Researcher: What is the target?

Modeller: An archaeal protein containing a type IV Mrr restriction endonuclease domain, possibly just one domain of it. The site is a hydrophobic patch of strands and helices, bordered by polar loops. Every structure and outcome here is computed by a model, not measured.

Researcher: The target sequence is: MVKLRNMKRDPALMAENVLKGVELEDRIASVARENGFIVKVRWWNVDVVLIRGDTGFVVECKNYELSKGEQRKAIRQLRKNFERMLPMLCEKFNVKQKNVVPVLVANGFSYNSKYVLQFKPEEFINFLKSLGEKVF

The starting design, a 70-residue minibinder, is: MSKREQLIALAEAYGKKYPAIKEEAEKLIKVAKKGGKDNNLELARIIYQLQIIANESGADIDVKKLFSLL

Predicted structure:
């Protein structure tokens, strides 16, 4: 079994963290589909793309708390991939670029971003559920 | 106060305090007053735009609180 980040030597906690890492993208995708989103997973190096109506979300997922350096790197990576993907996403799904929102989902943050929305997993999932089953 | 009424009140306060975000705060209020949960997607987009403008202008707004009221 591969150790993760010198966590406490409790096998149940290690298994839980691995499952959380594997399940976060899947959980977001599942909830989004239940709430009327078109979902793409692991598309153009982005963890999750969500489209509903004329709105899109480009989502990067980190199943750990972000240090300042880790957060800066994650935001830079998300912005780069977001800007590259945006024209294709807009053409494929007929959405306006201004209606596509970049989102970083992580277990904790060191600072407020100027450029992307930031959520803990439960906050983003609750937002998705707030939209209900149908839009159209 | 309902969550929607709290959202409107907070957006009004921010728009009064920070001229740079007033126009976008007024958009948020207009959409919030249309009612219904099916507007929450548009509200989320406007809250994102508020974050961008506030950061550029130095306005201190609580984006997480705004989202919690959806």
């Amino acid at each position: 079994m591969v150790k993760l980040r010198n966590m406490k030597r409790d096998p149940a906690l290690m298994a839980e963290n691995v499952l959380k890492g594997v399940e976060l993208e899947d959980r977001i995708a599942s909830v989004a589909r239940e709430n009327g989103f078109i979902v793409k997973v692991r598309w153009w190096n982005v963890d999750v793309v969500l489209i509903r109506g004329d709105t899109g979300f480009v989502v990067e997922c980190k199943n750990y708390e972000l240090s300042k350096g880790e957060q800066r790197k994650a935001i830079r990576q998300l912005r780069k991939n977001f800007e590259r993907m945006l024209p294709m996403l807009c053409e494929k799904f007929n959405v306006k670029q201004k209606n596509v929102v970049p989102v970083l989902v992580a277990n904790g943050f060191s600072y407020n971003s100027k450029y992307v929305l930031q959520f803990k997993p439960e906050e983003f999932i609750n937002f998705l559920k707030s939209l209900g089953e149908k839009v159209f | 106060m309902s969550k929607r009424e709290q959202l409107i009140a907070l957006a009004e306060a921010y728009g009064k305090k920070y001229p740079a975000i007033k126009e976008e705060a007024e958009k948020l209020i207009k959409v919030a007053k249309k009612g219904g949960k099916d507007n929450n997607l548009e509200l989320a987009r406007i809250i994102y735009q508020l974050q961008i403008i506030a950061n550029e202008s130095g306005a201190d707004i609580d984006v997480k609180k705004l989202f919690s009221l959806l």

In the first mutant, Gln51Gly changes the binder's third helix, where the glutamine hydrogen-bonds to the backbone of target Val116. Is it likely to gain or lose affinity?

Modeller: Likely to lose it, and the model cannot place the binder reliably. Glycine has no side chain to make that bond and may loosen the helix. The starting design remains the baseline, which changes only when a mutant improves on it.

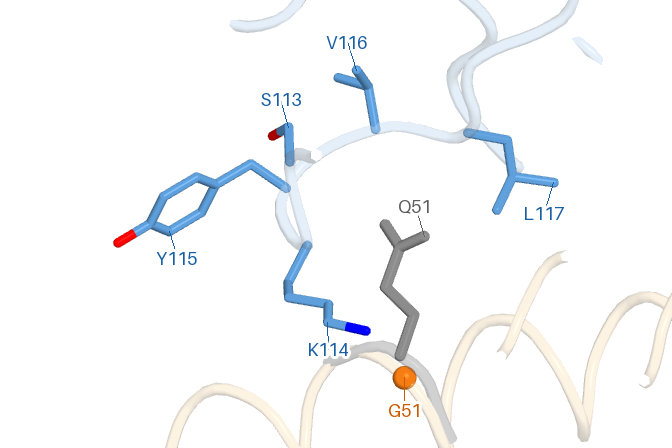
Gln51Gly near target Tyr115 and Val116, with the old side chain gray, the new one orange and target residues blue. In every panel, a dashed line is a polar contact in that particular model; the description keeps to bonds found in a majority of the models.

Researcher: Binder Gln49 grazes target Lys98, and the terminal Leu70 rests on target Phe127. Will Gln49Asp with Leu70Pro engage the target more strongly?

Modeller: No, far less strongly by prediction, with no dependable pose. Aspartate suits helices poorly and proline offers less hydrophobic reach than leucine, but either mutation could be responsible.

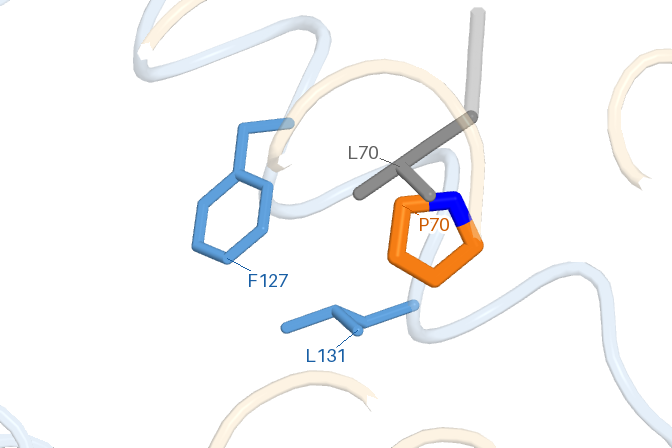
Leu70Pro beside target Phe127 and Leu131.

Researcher: Arg45, on helix 3, forms a salt bridge with target Asp54 and both packs against and hydrogen-bonds to Thr55 and Asn99. Is Arg45Lys affinity-enhancing, affinity-reducing or neutral?

Modeller: Strongly affinity-reducing in the prediction, and the placement becomes uncertain. Lysine keeps the charge but lacks arginine's flat, multi-donor tip, so charge alone seems insufficient here.

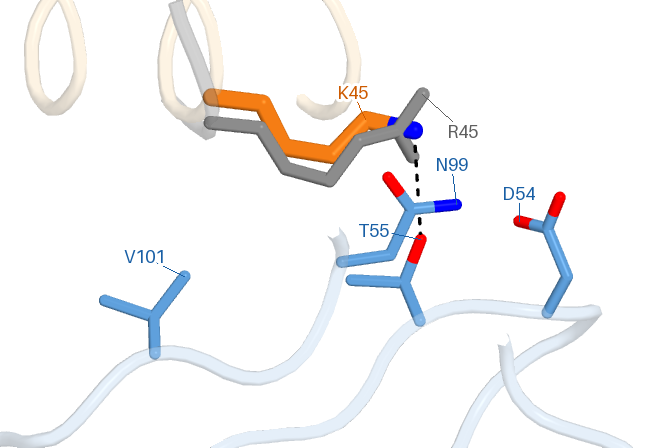
Arg45Lys with target Asp54, Thr55 and Asn99.

Researcher: Gln51Pro replaces the glutamine bonded to target Val116, and Val63Ala trims a helix 4 residue that brushes target Leu117. Would this pair bind less well than the baseline?

Modeller: Yes, much less well is the expectation, and no reliable complex emerges. Proline removes the bonding amide and could kink helix 3, though the alanine's share is unknown.

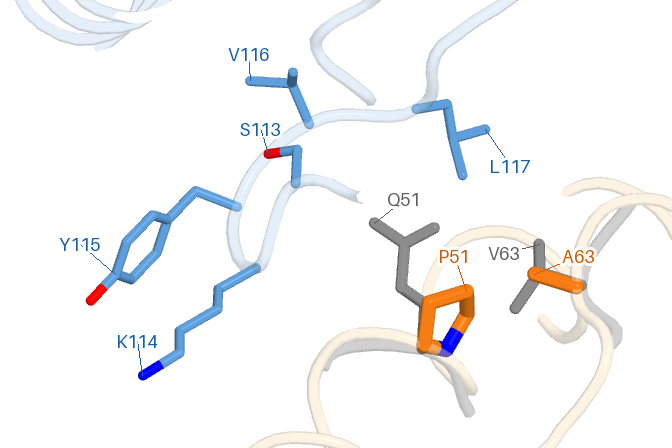
Gln51Pro and Val63Ala, laid onto the earlier design's pose, near target Val116 and Leu117.

Researcher: Binder Tyr48 lies on target Val101, Pro102 and Leu117 and bonds to the Tyr115 backbone. Phe67, on helix 4, touches target Leu117, Phe119 and Phe127. Does Tyr48His with Phe67Tyr strengthen binding?

Modeller: No, predicted binding gets weaker, without a trustworthy pose. Both mutations add polarity against hydrophobic surface, which may be the cost, but their effects cannot be separated.

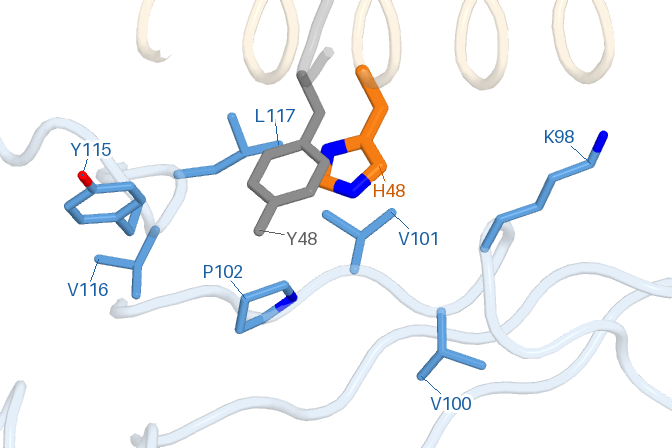
Tyr48His among target Val101, Pro102, Tyr115 and Leu117.

Researcher: Arg45Glu reverses the charge of the arginine paired with target Asp54. Is that a stronger binder or a weaker one?

Modeller: A far weaker one, as modelled, with no convincing placement. A carboxylate near Asp54 would plausibly be repelled.

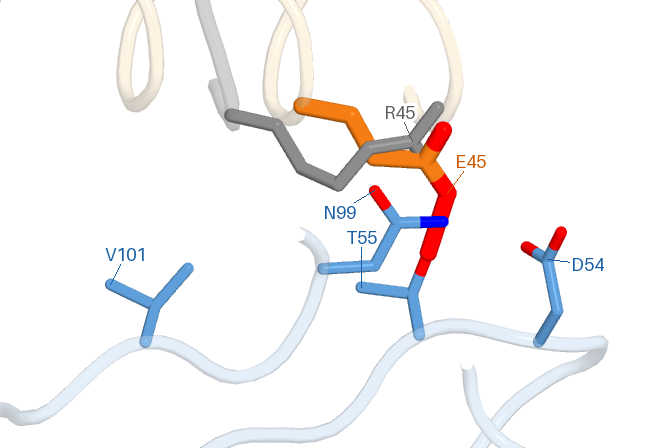
Arg45Glu with target Asp54, Thr55 and Asn99.

Researcher: Phe67Ala removes the ring that contacts target Leu117, Phe119 and Phe127. Should affinity rise or fall?

Modeller: It is likely to rise, and this becomes the baseline. Ala67 touches only Phe119, and binder Tyr48 loses its bond to Tyr115. However, binder Asn40 now reaches target Phe127, Ala44 reaches Phe57, and Gln51 adds a bond to the Ser113 backbone. Perhaps the bulky ring keeps helix 3 from settling.

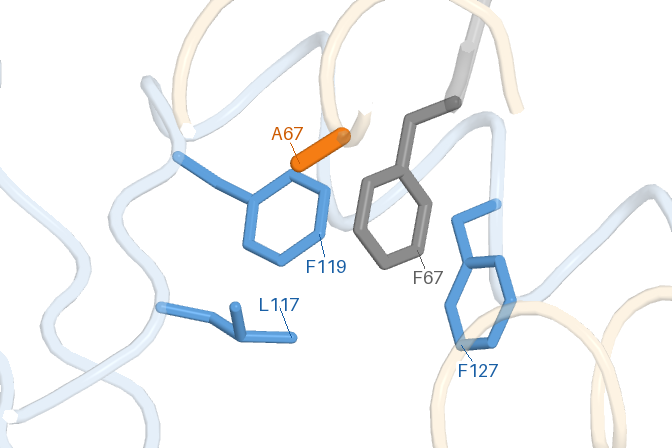
Phe67Ala facing target Leu117, Phe119 and Phe127.

Researcher: Gln51 now bonds to the backbones of target Ser113 and Val116 and packs along Lys114, Tyr115 and Val116. Will Gln51Asn give stronger engagement?

Modeller: No, the model expects it to be weaker. Asparagine keeps both bonds but trades that packing for Leu117. Binder Asn40 shifts from target Phe127 to Leu131, and Ala44 leaves Phe57. Glutamine's length seems to matter as well as its amide.

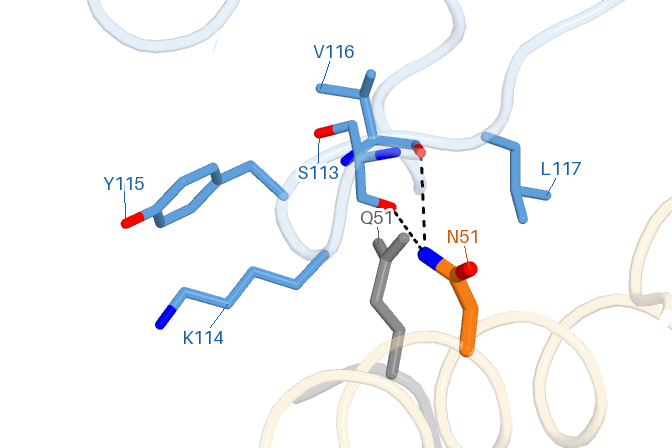
Gln51Asn beside target Ser113 through Leu117.

Researcher: Ser68, on helix 4, has only slight contact with target Glu123. How would you classify Ser68Lys?

Modeller: As sharply affinity-reducing, by prediction, with the pose left in doubt. Lysine near glutamate looks attractive, and the contacts do not explain the loss.

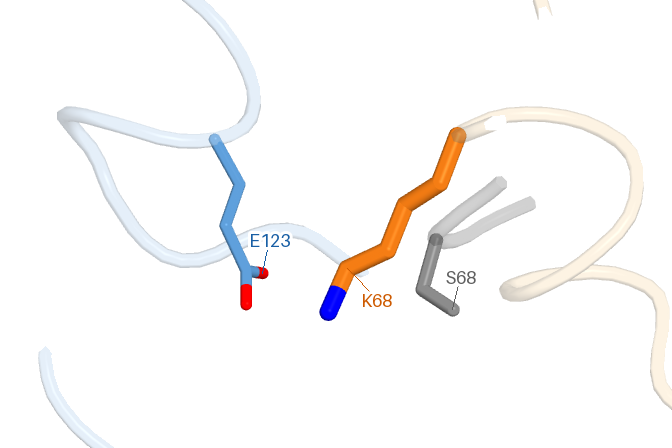
Ser68Lys near target Glu123.

Researcher: On the same helix, Lys64 leans on target Asn112 and Ala67 on Phe119. Would Lys64Leu with Ala67Ile bind less well?

Modeller: No, it is predicted to bind better, and both mutations carry forward. Leu64 packs against target Phe109, Asn112 and Gln118, the backbones of binder residues 63 and 64 bond to Asn112, and Ile67 covers Leu117 and Phe119. Medium-sized aliphatic side chains seem to fit this surface, though this mutant cannot divide the credit.

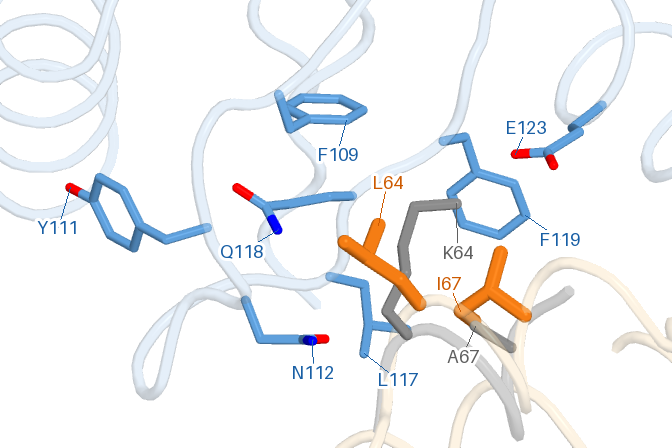
Lys64Leu and Ala67Ile with target Phe109, Asn112, Leu117, Gln118 and Phe119.

Researcher: Arg45 still pairs with target Asp54, bonds to Thr55 and packs on Thr55 and Asn99. Does Arg45Pro strengthen binding?

Modeller: No, predicted binding stays about the same, so the baseline keeps arginine. Proline sits against target Asn99 and Val101, while binder residues 51, 63 and 64 each lose a contact. The salt bridge thus looks dispensable here. Compact nonpolar packing may compensate in a way lysine and glutamate cannot, although those mutants come from a different baseline.

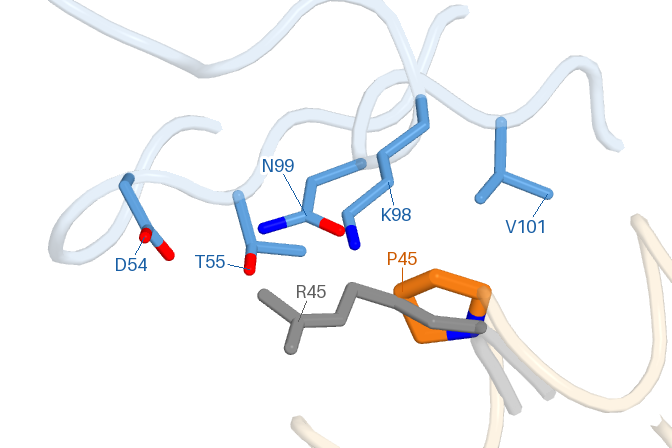
Arg45Pro with target Asp54, Asn99 and Val101.

Researcher: Binder Ala44 nestles against target Phe57 and Phe127, and Gln49 skims Lys98. Is Ala44Met with Gln49Glu stronger or weaker?

Modeller: Much weaker, according to the model. Methionine adds target Leu117 and Phe119 to its contacts, while glutamate still only skims Lys98. Binder Gln51 loses its bond to Ser113, Val63 its bond to Asn112, and Leu64 its contact with Phe109. Methionine may wedge the surfaces apart, but neither mutation is isolated.

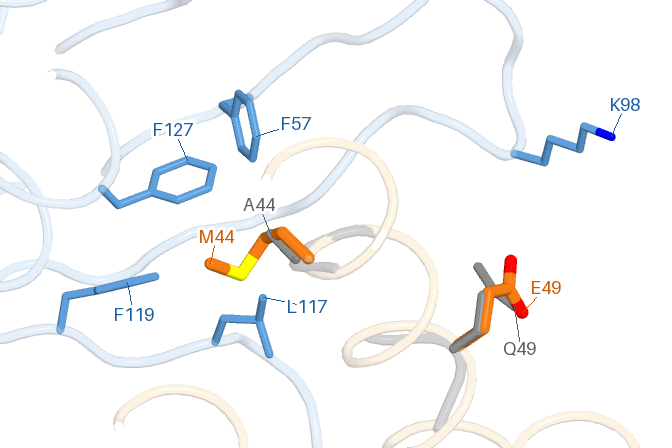
Ala44Met and Gln49Glu with target Phe57, Lys98, Leu117, Phe119 and Phe127.

Researcher: Gln51Ile replaces the glutamine that bonds to target Ser113 and Val116 and touches Lys114. Is a gain or a loss of affinity likelier?

Modeller: A large loss is predicted. Isoleucine packs against Lys114 and Leu117 but cannot make either bond, and the backbones of binder residues 63 and 64 let go of Asn112. This stretch of target backbone apparently wants a polar partner.

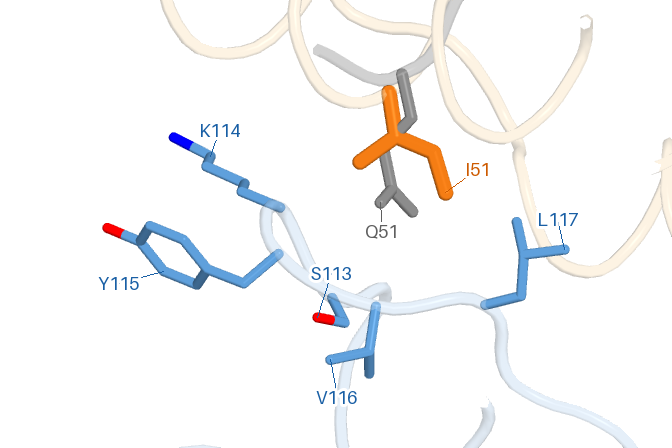
Gln51Ile beside target Ser113, Lys114, Val116 and Leu117.

Researcher: Leu41, on helix 3, sits among target Arg52, Thr55, Phe57 and Leu131. Will Leu41Gln let the binder engage more strongly?

Modeller: No, far less strongly in the model, which finds no reliable pose. An amide in this largely hydrophobic pocket probably sheds water without finding replacement partners.

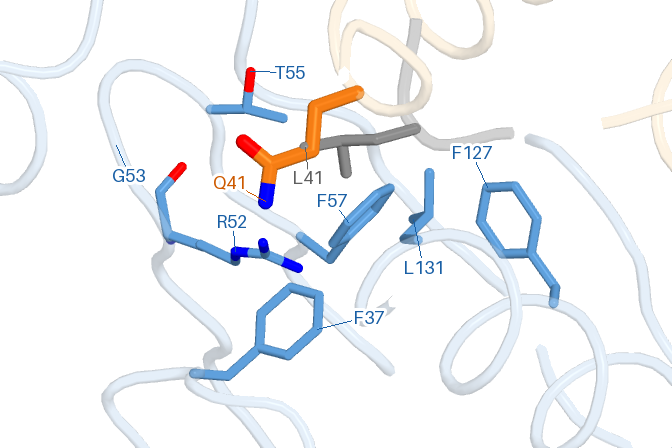
Leu41Gln among target Arg52, Thr55, Phe57 and Leu131.

Researcher: Binder Val63 bonds to target Asn112 through its backbone alone. Is Val63Thr enhancing, reducing or neutral?

Modeller: Predicted to be affinity-enhancing, making it the new baseline. Threonine keeps the backbone bond and adds a side-chain bond to Asn112. Binder Lys37 also gains contact with target Glu133, and Gln51 with Val116. The likely advantage is a hydroxyl added with little change in shape.

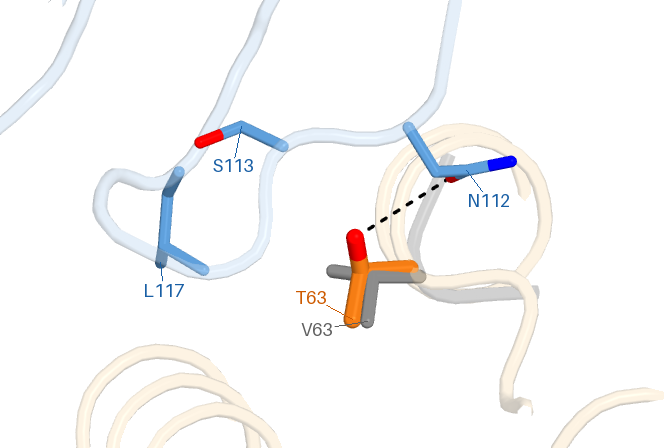
Val63Thr near target Asn112, Ser113 and Leu117.

Researcher: Leu64 packs against target Phe109, Asn112 and Gln118, with a backbone bond to Asn112. Would Leu64Gln bind less well?

Modeller: Yes, less well by prediction. Glutamine still touches Asn112 and Gln118 but loses Phe109, and both binder backbone bonds to Asn112 go. Binder Gln49 gains a bond to the target Lys98 backbone, while Gln51 loses some packing. Hydrophobic contact with Phe109 may hold this end in place.

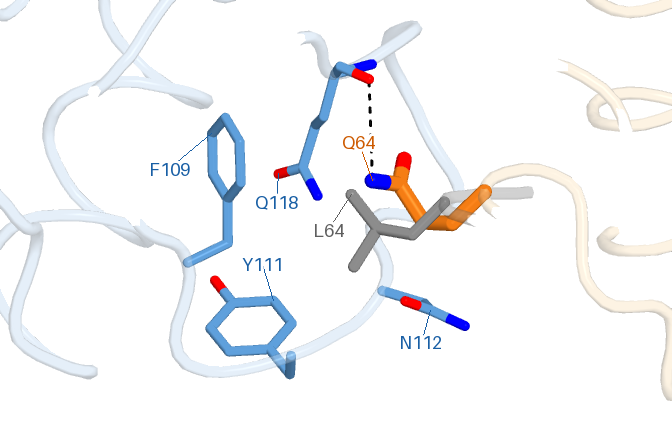
Leu64Gln with target Phe109, Asn112 and Gln118.

Researcher: Binder Ile67 covers target Leu117 and Phe119. Does Ile67Lys strengthen binding?

Modeller: No, modelled binding gets far weaker. Lysine forms a salt bridge with target Glu123 and bonds to the Gln118 backbone, keeping Phe119 but leaving Leu117. Binder Asn40 and Gln51 lose bonds to target Ser130 and Ser113. The new polar contacts apparently cannot repay placing a charge on this hydrophobic patch.

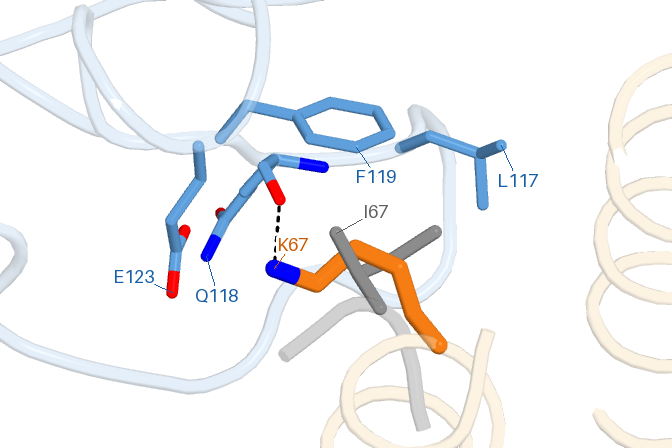
Ile67Lys with target Leu117, Gln118, Phe119 and Glu123.

Researcher: Leu64Lys restores the starting residue where leucine meets target Phe109, Asn112 and Gln118. Is it stronger or weaker than the baseline?

Modeller: Far weaker, the model predicts. Lysine merely brushes Asn112, and binder Asn40 and Gln51 lose contacts too. Together with the glutamine mutant, this suggests that Leu64 contributes in its own right.

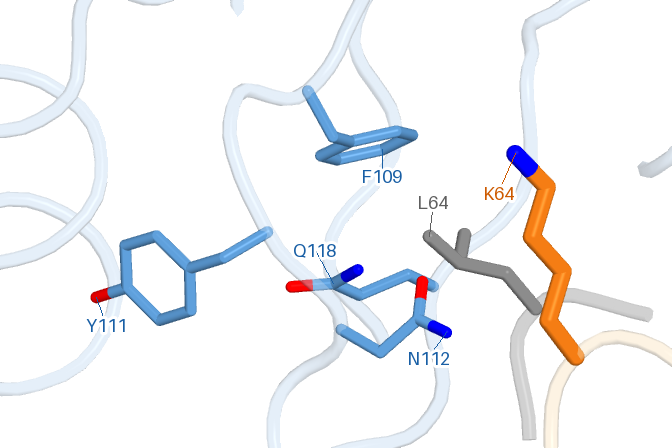
Leu64Lys with target Phe109, Asn112 and Gln118.

Researcher: Which design is best overall?

Modeller: The one carrying Val63Thr, Lys64Leu and Phe67Ile, all on helix 4. It is predicted to bind far better than the start, with a confidently modelled interface. Its sequence is: MSKREQLIALAEAYGKKYPAIKEEAEKLIKVAKKGGKDNNLELARIIYQLQIIANESGADIDTLKLISLL

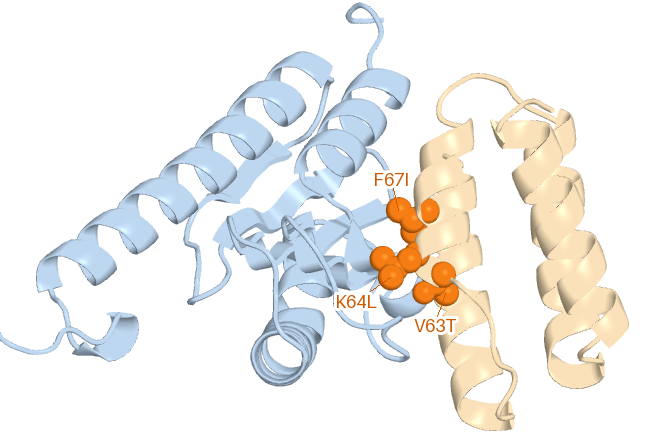
The final complex, with the target pale blue, the binder pale orange and side chains that differ from the start as orange spheres.

Researcher: What does this target want from a binder?

Modeller: On binder helix 3, the predictions favor hydrophobic Leu41 against target Phe57 and Leu131, and Gln51, with the length and amide to lie along the backbone from target Ser113 to Val116. Small Ala44 and aromatic Tyr48 seem worth keeping, though the evidence comes only from double mutants. Position 45 accepts arginine, or proline in the one background tested.

On helix 4, they favor Thr63 hydrogen-bonding to target Asn112, Leu64 reaching Phe109, and a modest aliphatic residue at 67 over Leu117 and Phe119.

They disfavor polar side chains at binder positions 41 and 64, phenylalanine or lysine at 67, lysine or glutamate at 45, lysine at 68, and shortening Gln51 or removing its amide. An added contact, even a salt bridge, is not expected to help if the rest of the interface slips to make room.